# Designing a minibinder against a MarR family regulator

The starting design is an 83-residue helical minibinder set against a DNA-binding MarR family transcriptional regulator from Streptomycetaceae.

Target sequence: MQWRASLSAMDGVRLLRLGKRLTELGRAMVTEHASATLTPGEIAVVSDVYQHPGSSVQDIRVRTGFAQSHVSTSVARLRERGLLDAEPDPADGRRTLLSVSAPARDYVRARAARPAEPLLAAALPDPAQARRAAELLDELAALLLPAPPPPAP

Starting design: DDDDDEESAIALIRRLRRRIRELKSSSSVSSEAAKDAALFRLFIYEQIVDFASSSSSPSSEFKEELDEFFFDISDLIVFFFGN

A model of the two together, with the target as the first chain:
């Protein structure tokens, strides 16, 4: 199909528009549309627990400065959504220790590794175009993205 | 209300962005720990984007902070995950 090559010598405006479109597609690949949305306060709680696995509600409260009722309510909602696990403290059975669940951690890792082709198939008229677009993006990435950094000493 | 939530989201973004600079400069942080921290920030980015999509009119400041957060995360991912 010749029309793509013959219609457009790449220029700055077209490059800018293409970059915006690629950003939108990439964002869709790494984000998820959920039926229930976390508030920023709830997001802050799960962020704290991720950085400090094995935290109690008290630990979270002290570090974040949130009210105990906010932390407790947020923990309950995050557990309901499967984002946090809770286990009794083996040193003090009255305390509950919180961590980000293994499925939540595995899901994030799996999403970062997800290939582009299925998303492109949803955005393009047919599967052959999606496969071709994925191939072209791999070639562009090899040319345009920086080389990986050297290993840490 | 929506303004308070937006300010909270911006504050969280700024906190997580500050840590990115430390992760890139620290020789004591293992590659696996840094990769995990980058993926976690991507997860948090997703949650904030979902929140913003439910908001009626996000401010230009919020949109800018969110876009800059994504670029910082993507740079961190390339820094530690590049093949």
């Amino acid at each position: 199909m010749q029309w793509r090559a013959s219609l457009s010598a790449m220029d700055g405006v077209r490059l800018l528009r293409l970059g915006k479109r690629l950003t939108e597609l990439g964002r869709a690949m790494v984000t998820e549309h959920a039926s229930a949305t976390l508030t920023p306060g709830e997001i802050a709680v799960v962020s704290d627990v991720y950085q400090h696995p094995g935290s109690s509600v008290q630990d979270i409260r002290v570090r974040t400065g949130f009210a105990q009722s906010h932390v407790s309510t947020s923990v309950a909602r995050l557990r309901e959504r499967g984002l946090l696990d809770a286990e009794p403290d083996p040193a003090d059975g009255r305390r509950t220790l919180l961590s980000v669940s293994a499925p939540a951690r595995d899901y994030v890792r799996a999403r970062a590794a997800r290939p582009a082709e299925p998303l492109l198939a949803a955005a393009l008229p047919d599967p052959a175009q999606a496969r071709r677009a994925a191939e072209l993006l791999d070639e562009l990435a090899a040319l345009l993205l920086p080389a990986p950094p050297p290993p840490a000493p | 209300d929506d303004d308070d939530d937006e300010e909270s989201a911006i504050a969280l973004i700024r906190r997580l962005r500050r840590r990115i600079r430390e992760l890139k400069s620290s020789s004591s942080v293992s590659s696996e720990a840094a990769k995990d921290a980058a993926l976690f920030r991507l997860f948090i980015y997703e949650q904030i984007v979902d929140f913003a999509s439910s908001s009626s009119s996000p401010s230009s400041e919020f949109k800018e902070e969110l876009d800059e957060f994504f670029f910082d995360i993507s740079d961190l991912i390339v820094f530690f995950f590049g093949n």

The binder's second helix supplies most of the interface, running across the target's Val30, Thr31, Ile43, Tyr50 and Val108. Its first helix rests on target Pro40, Ile43 and Ala44, and its third reaches target Arg27 and the proline-rich tail.

All structures and outcomes here come from prediction, not measurement, and real binding may differ. Each design is made from the baseline, the best design so far, and compared with it.

## Design 1

Q: Binder Ser54, on the second helix, only grazes target Thr37. What does Ser54Glu do?

A: The calculation has no real preference, so the baseline stands. The longer glutamate packs against Thr37 and hydrogen-bonds to it. A polar contact at the rim may gain little because water can make similar bonds.

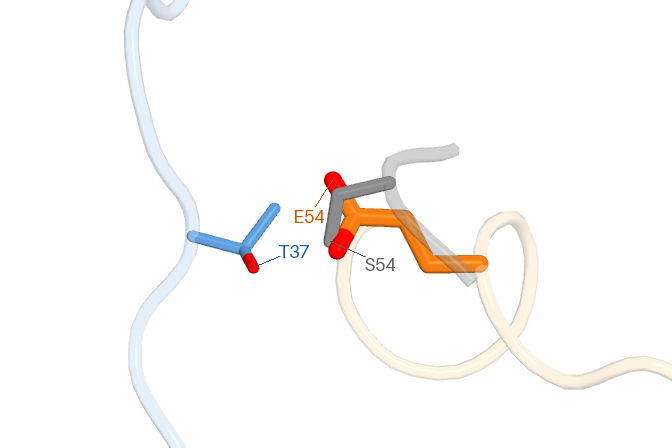
Ser54Glu beside target Thr37, with the old side chain in gray, the new one in orange and the target's residues in blue. In every panel, a dashed line is a polar contact in that particular model; only those that persist from model to model count as bonds in the text.

## Design 2

Q: Binder Glu32 brushes target Arg109, while binder Phe40 packs against target Ser47 and Tyr50. How do Glu32Arg and Phe40Tyr fare together?

A: The pair is disfavored by the calculation and is dropped. The binder can no longer be placed reliably. Arg32 could repel Arg109, or the tyrosine hydroxyl could crowd a snug site, but the two effects cannot be separated.

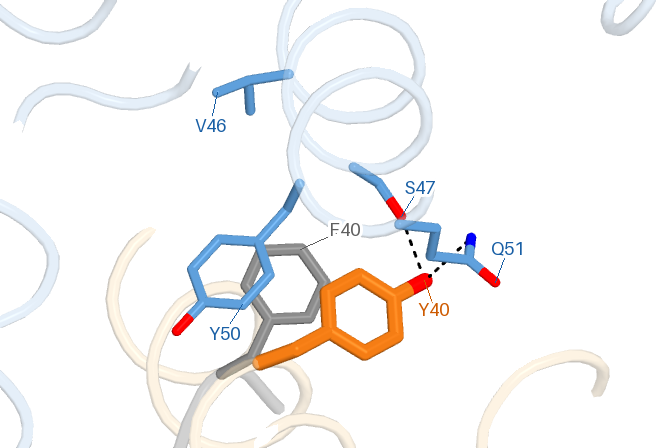
Phe40Tyr with target Val46, Ser47, Tyr50 and Gln51.

## Design 3

Q: Asn83, the binder's last residue, makes slight contact with target Pro148. What follows from Asn83Tyr?

A: The prediction is essentially unchanged, and the baseline stays. Tyr83 only skims target Leu145 and Pro146, while binder Phe70 picks up target Thr23. Aromatic rings can stack on prolines, but a chain end meeting a probably mobile tail may offer little to hold.

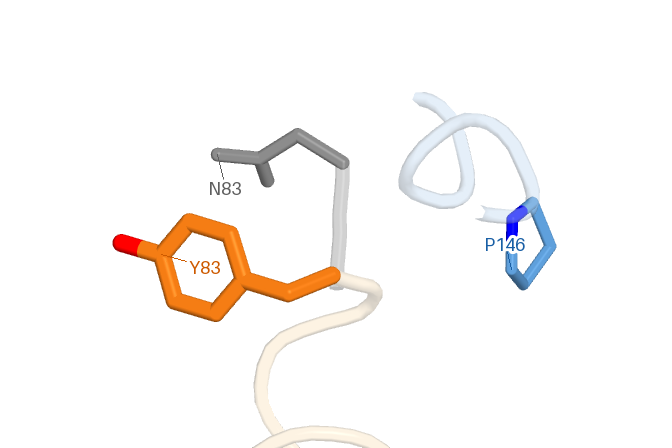
Asn83Tyr near target Pro146, with the old binder laid onto the new pose.

## Design 4

Q: Binder Gln47, in the second helix, lies against target Leu38 and Ile43. What is the effect of Gln47Ile?

A: It is predicted to destabilize the complex severely and is discarded. No dependable binding arrangement emerges. Although the neighbors are hydrophobic, isoleucine branches close to the backbone and may not fit where the slender, flexible glutamine does.

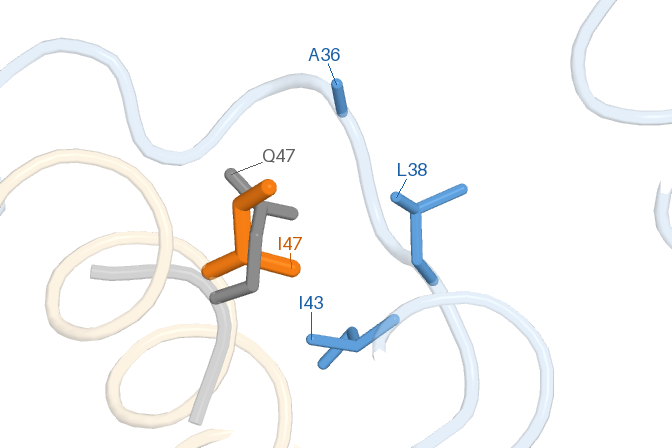
Gln47Ile with target Ala36, Leu38 and Ile43.

## Design 5

Q: Binder Leu12, on the first helix, packs against target Ile43 and Ala44. How does Leu12Val compare?

A: The two come out about level in the prediction, so leucine stays. Valine reaches the same partners, although binder Ala9 loses its packing on target Pro40 and binder Tyr45 its packing on target Arg27. A smaller hydrocarbon side chain seems enough to cover this nonpolar patch.

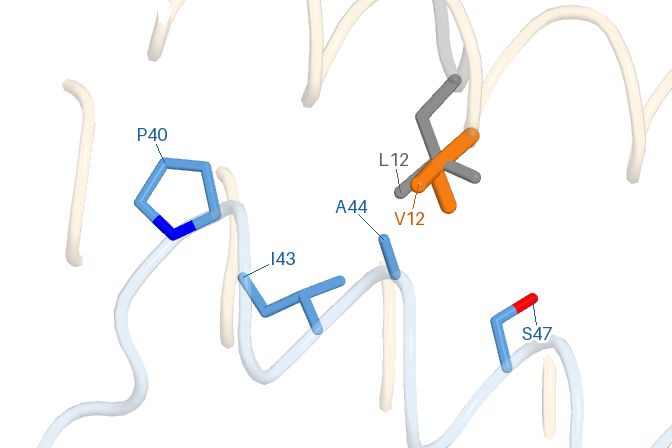
Leu12Val with target Pro40, Ile43, Ala44 and Ser47.

## Design 6

Q: Binder Phe51, late in the second helix, rests on target Pro40. What happens with Phe51Trp?

A: This change is favored by the calculation, and the design becomes the baseline. Trp51 still rests on Pro40. Elsewhere, binder Leu42 gains packing on target Val108, and binder Asp50 packs and hydrogen-bonds with target His33. The broader indole ring probably covers the proline better and may settle the helix against the target.

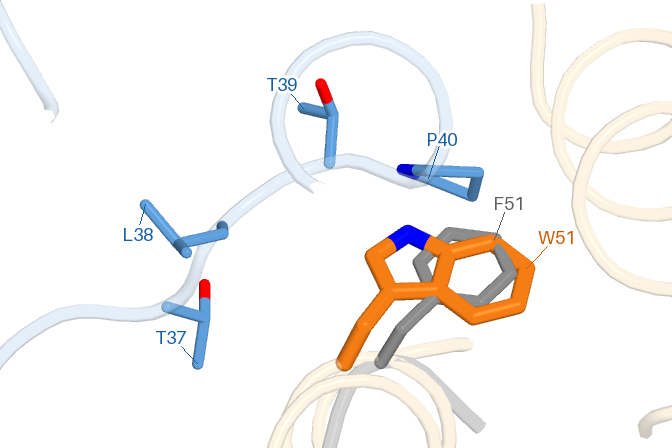
Phe51Trp with target Thr37, Leu38, Thr39 and Pro40.

## Design 7

Q: Binder Asp36 forms salt bridges with target Arg105 and Arg109 and a backbone hydrogen bond with target Tyr50. Binder Gly82 just reaches target Pro148. What do Asp36Ser and Gly82Trp do together?

A: The design comes out behind in the prediction and is set aside. Ser36 hydrogen-bonds to Tyr50 but cannot form the salt bridges, and Trp82 packs on Pro148. Losing a negative charge beside the arginines is a plausible cause, though the tryptophan may also contribute.

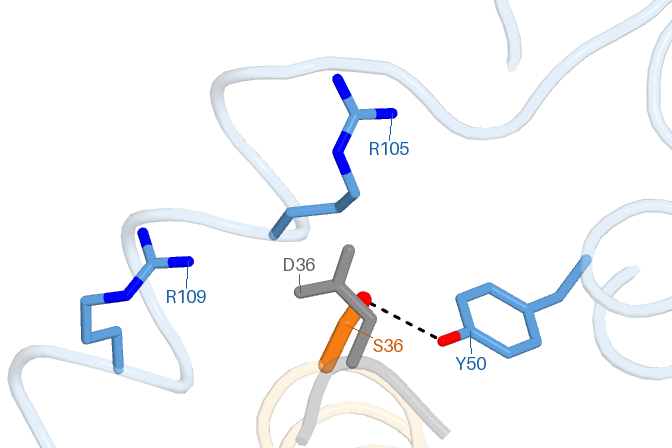
Asp36Ser with target Tyr50, Arg105 and Arg109.

## Design 8

Q: Binder Leu12 still sits on target Ile43 and Ala44. What does Leu12Lys do?

A: It is computed to be highly unfavorable, and the baseline is retained. The model finds no convincing placement for the binder. Since valine is tolerated, the likely problem is lysine's charge, which would be partly stripped of water against a nonpolar surface.

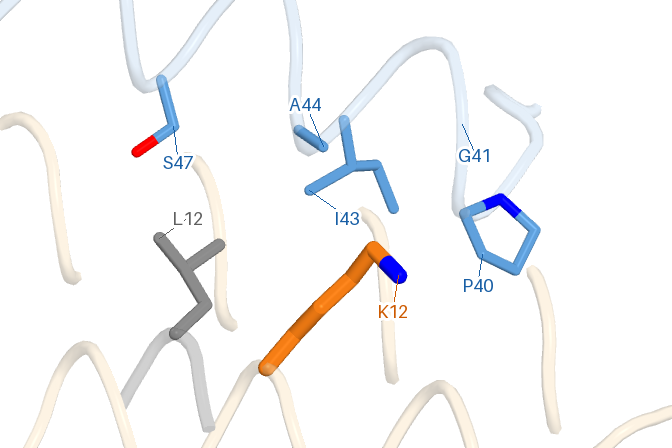
Leu12Lys with target Pro40, Gly41, Ile43, Ala44 and Ser47.

## Design 9

Q: Asp5, in the binder's acidic opening loop, touches target Pro40. How does Asp5Ile fare?

A: The calculation disfavors it, so aspartate stays. Ile5 also touches Pro40, and binder Phe71 gains target Thr23. However, binder Asp36 loses its salt bridge to target Arg105, and binder Leu42 leaves target Val108. These distant differences suggest a small shift of the binder, but the local contacts do not explain the result.

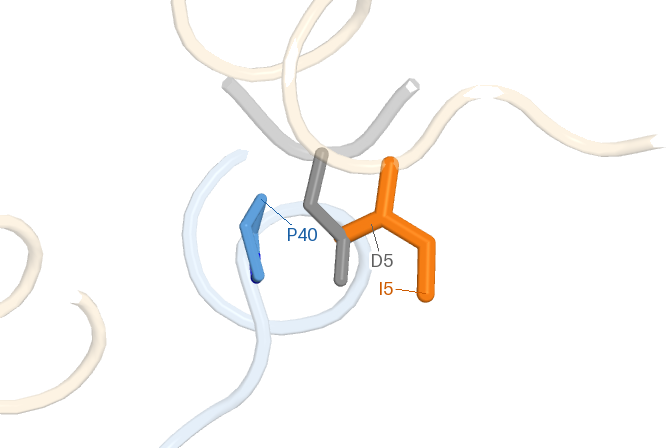
Asp5Ile beside target Pro40.

## Design 10

Q: Binder Asp36 engages target Tyr50, Arg105 and Arg109, and binder Phe40 lies against target Ser47 and Tyr50. What comes of combining Asp36Ala with Phe40Tyr?

A: The combination falls far behind in the prediction and is not kept. The binder's position becomes uncertain. Alanine cannot pair with the arginines, and tyrosine adds a hydroxyl at a packed site. Every design so far that alters either position does worse, but none isolates the cause.

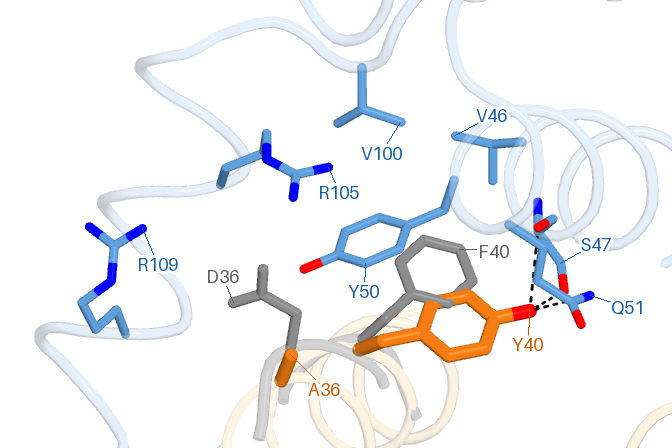
Asp36Ala and Phe40Tyr with target Val46, Ser47, Tyr50, Gln51, Val100, Arg105 and Arg109.

## Design 11

Q: Binder Asp67, on the third helix, forms a salt bridge with target Arg27. What is the effect of Asp67Leu?

A: The change is predicted to destabilize the complex, leaving the baseline in place. Leu67 makes no lasting contact with the target, and binder Tyr45 loses its hydrogen bond to Arg27. A new salt bridge from binder Glu32 to target Arg109 does not make up the difference. Asp67 probably both attracts Arg27 and positions it for Tyr45.

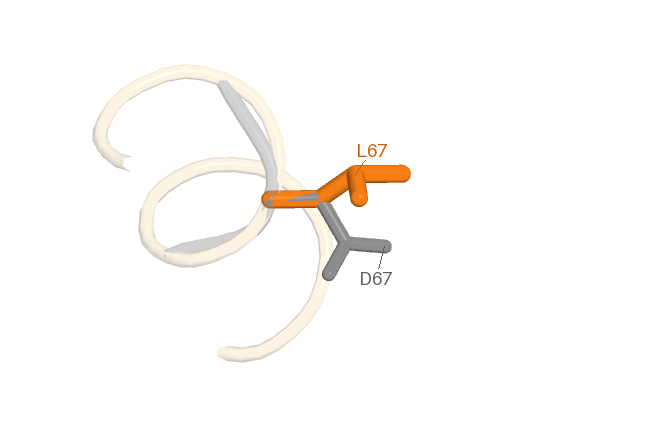
Asp67Leu with the old binder laid onto the new pose and no target residue close enough to draw.

## Design 12

Q: Binder Ala9 sits by target Pro40, and binder Phe43 packs against target Leu83 and Val108. How do Ala9Phe and Phe43Tyr fare together?

A: They are strongly disfavored by the calculation, and neither is carried forward. No trustworthy complex is modelled. Phenylalanine may be too bulky for alanine's space, or the tyrosine hydroxyl may lack a partner among hydrophobic residues. Either could account for the outcome.

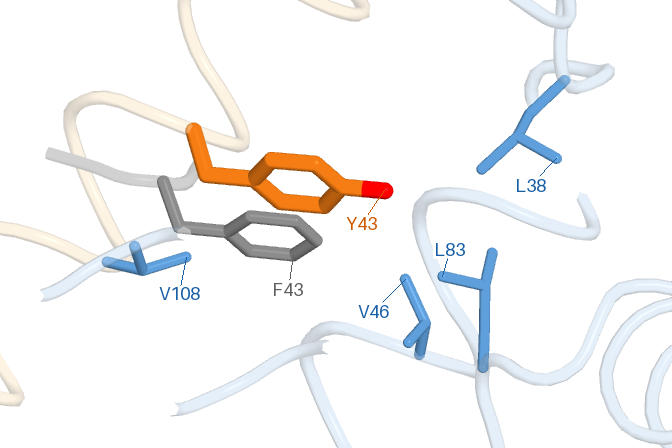
Phe43Tyr with target Leu38, Val46, Leu83 and Val108.

## Design 13

Q: Binder Tyr45, in the middle of the second helix, packs on target Arg27 and Thr31 and hydrogen-bonds to Arg27. What does Tyr45Asp do?

A: A large destabilization is predicted, so tyrosine remains. The binder no longer settles into a clear position. Aspartate could in principle pair with arginine, but it is probably too short to replace the ring's packing, and it is also a poorer helix former.

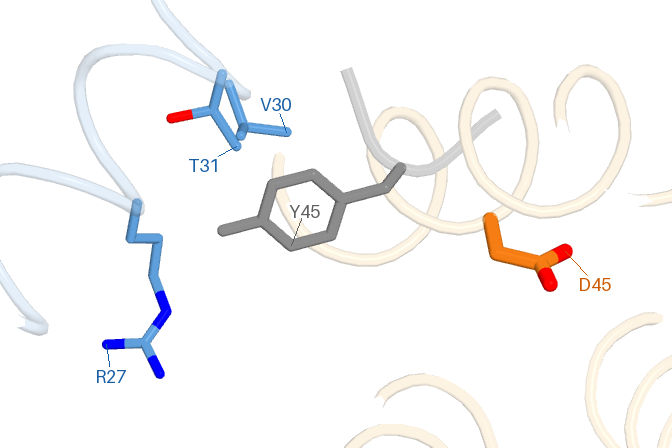
Tyr45Asp with target Arg27, Val30 and Thr31.

## Design 14

Q: In the baseline, binder Glu46 packs on target Thr31 and hydrogen-bonds to target Tyr107. What happens with Glu46Ala?

A: The design comes out far ahead in the prediction and becomes the baseline. Ala46 only lightly touches target Val30, Thr31 and Arg111, while binder Tyr45 gains packing on Val30. Some contacts disappear: binder Asp36 with target Arg105, binder Leu42 with target Val108, and the packing of binder Asp50 on target His33.

The gain may come from removing a strain. In the starting design, Glu46 pairs with Arg111 but also lies near the like-charged target Glu32. Alanine avoids that repulsion, needs less room and suits a helix.

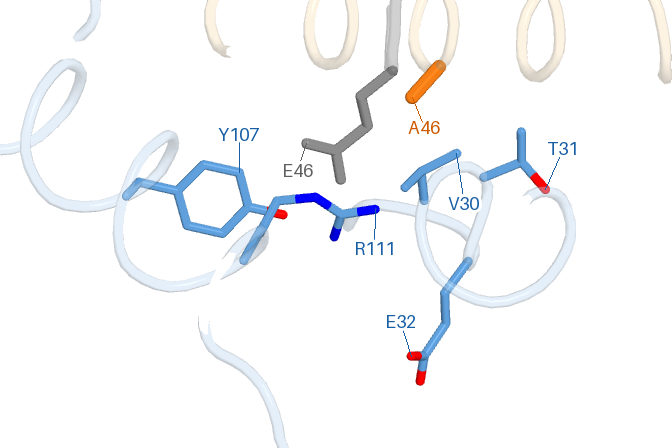
Glu46Ala with target Val30, Thr31, Glu32, Tyr107 and Arg111.

## Design 15

Q: Binder Gly82, at the end of the third helix, grazes target Pro146. How does Gly82Ser compare?

A: It is computed to be roughly neutral, and glycine stays. Ser82 has no persistent target contact. Binder Asp36 gains a hydrogen bond to target Tyr50, while binder Tyr45 loses its packing on target Val30. This end of the binder appears to contribute little.

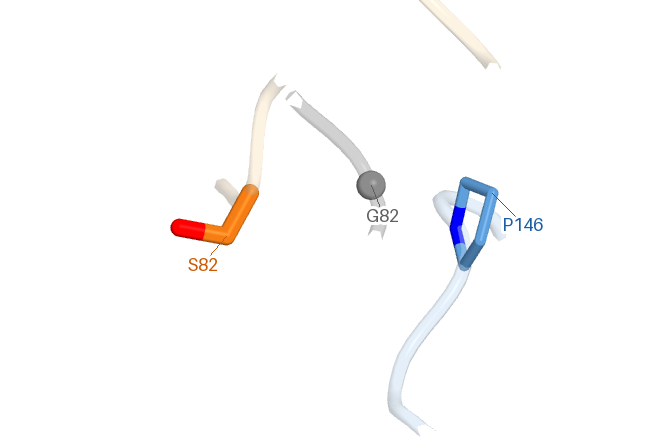
Gly82Ser near target Pro146.

## Design 16

Q: Binder Arg19, on the first helix, brushes target Gln51, and binder Phe43 now packs on target Tyr107 and Val108. What do Arg19Gln and Phe43Trp do together?

A: The pair is predicted to stabilize the complex, and both changes enter the baseline. Gln19 hydrogen-bonds to Gln51, and Trp43 packs on target Leu83 and Val108. Binder Asp5 leaves target Pro40, while binder Asp3 gains a backbone hydrogen bond with target Gly41 and packs on target Phe66 and His70. The larger ring may fill the hydrophobic site better, and the amides suit each other, but neither change can take the credit alone.

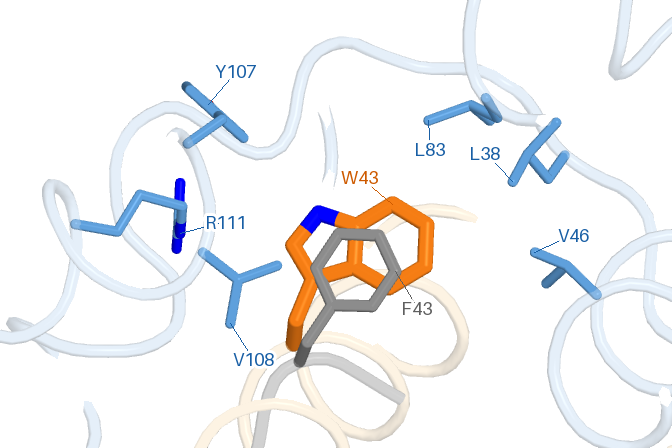
Phe43Trp with target Leu38, Val46, Leu83, Tyr107, Val108 and Arg111.

## The final design

Design 16 is the best overall. It carries Arg19Gln, Phe43Trp, Glu46Ala and Phe51Trp, comes out far ahead of the start in the prediction, and has a confidently modelled interface.

Final sequence: DDDDDEESAIALIRRLRRQIRELKSSSSVSSEAAKDAALFRLWIYAQIVDWASSSSSPSSEFKEELDEFFFDISDLIVFFFGN

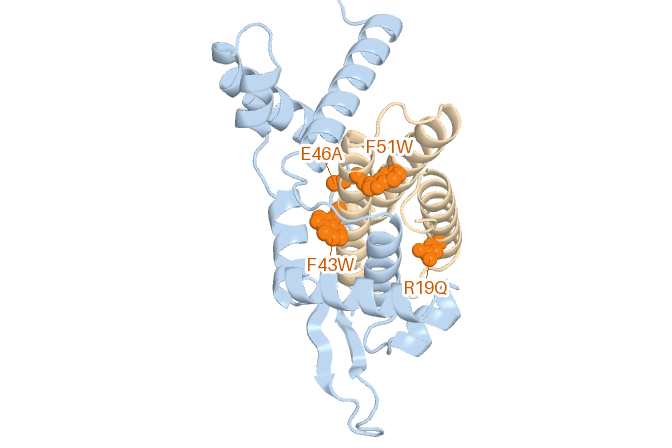
The whole final complex, with the target in pale blue, the binder in pale orange and the side chains that differ from the start as orange spheres.

## What this target wants from a binder

The predictions favor an interface built on the binder's second helix, with tryptophan at 51 over target Pro40, tyrosine at 45 against target Arg27 and Thr31, and a small alanine at 46. Gln47 and a nonpolar residue at 12, leucine or valine, cover target Ile43, and Asp67 answers the charge of target Arg27.

Other preferences rest on paired changes and are less certain: Trp43 against target Leu83 and Val108, Gln19 facing target Gln51, Phe40 against target Tyr50, and Asp36 beside target Arg109.

The calculations argue against lysine at binder position 12, aspartate at 45, glutamate at 46, isoleucine at 5 or 47, and leucine at 67. Tyrosine at 40 or 43 and phenylalanine at 9 are suspect, though never tested alone. The changes tried at 54, 82 and 83 bring no predicted gain, so the center of the interface looks more rewarding than its edges.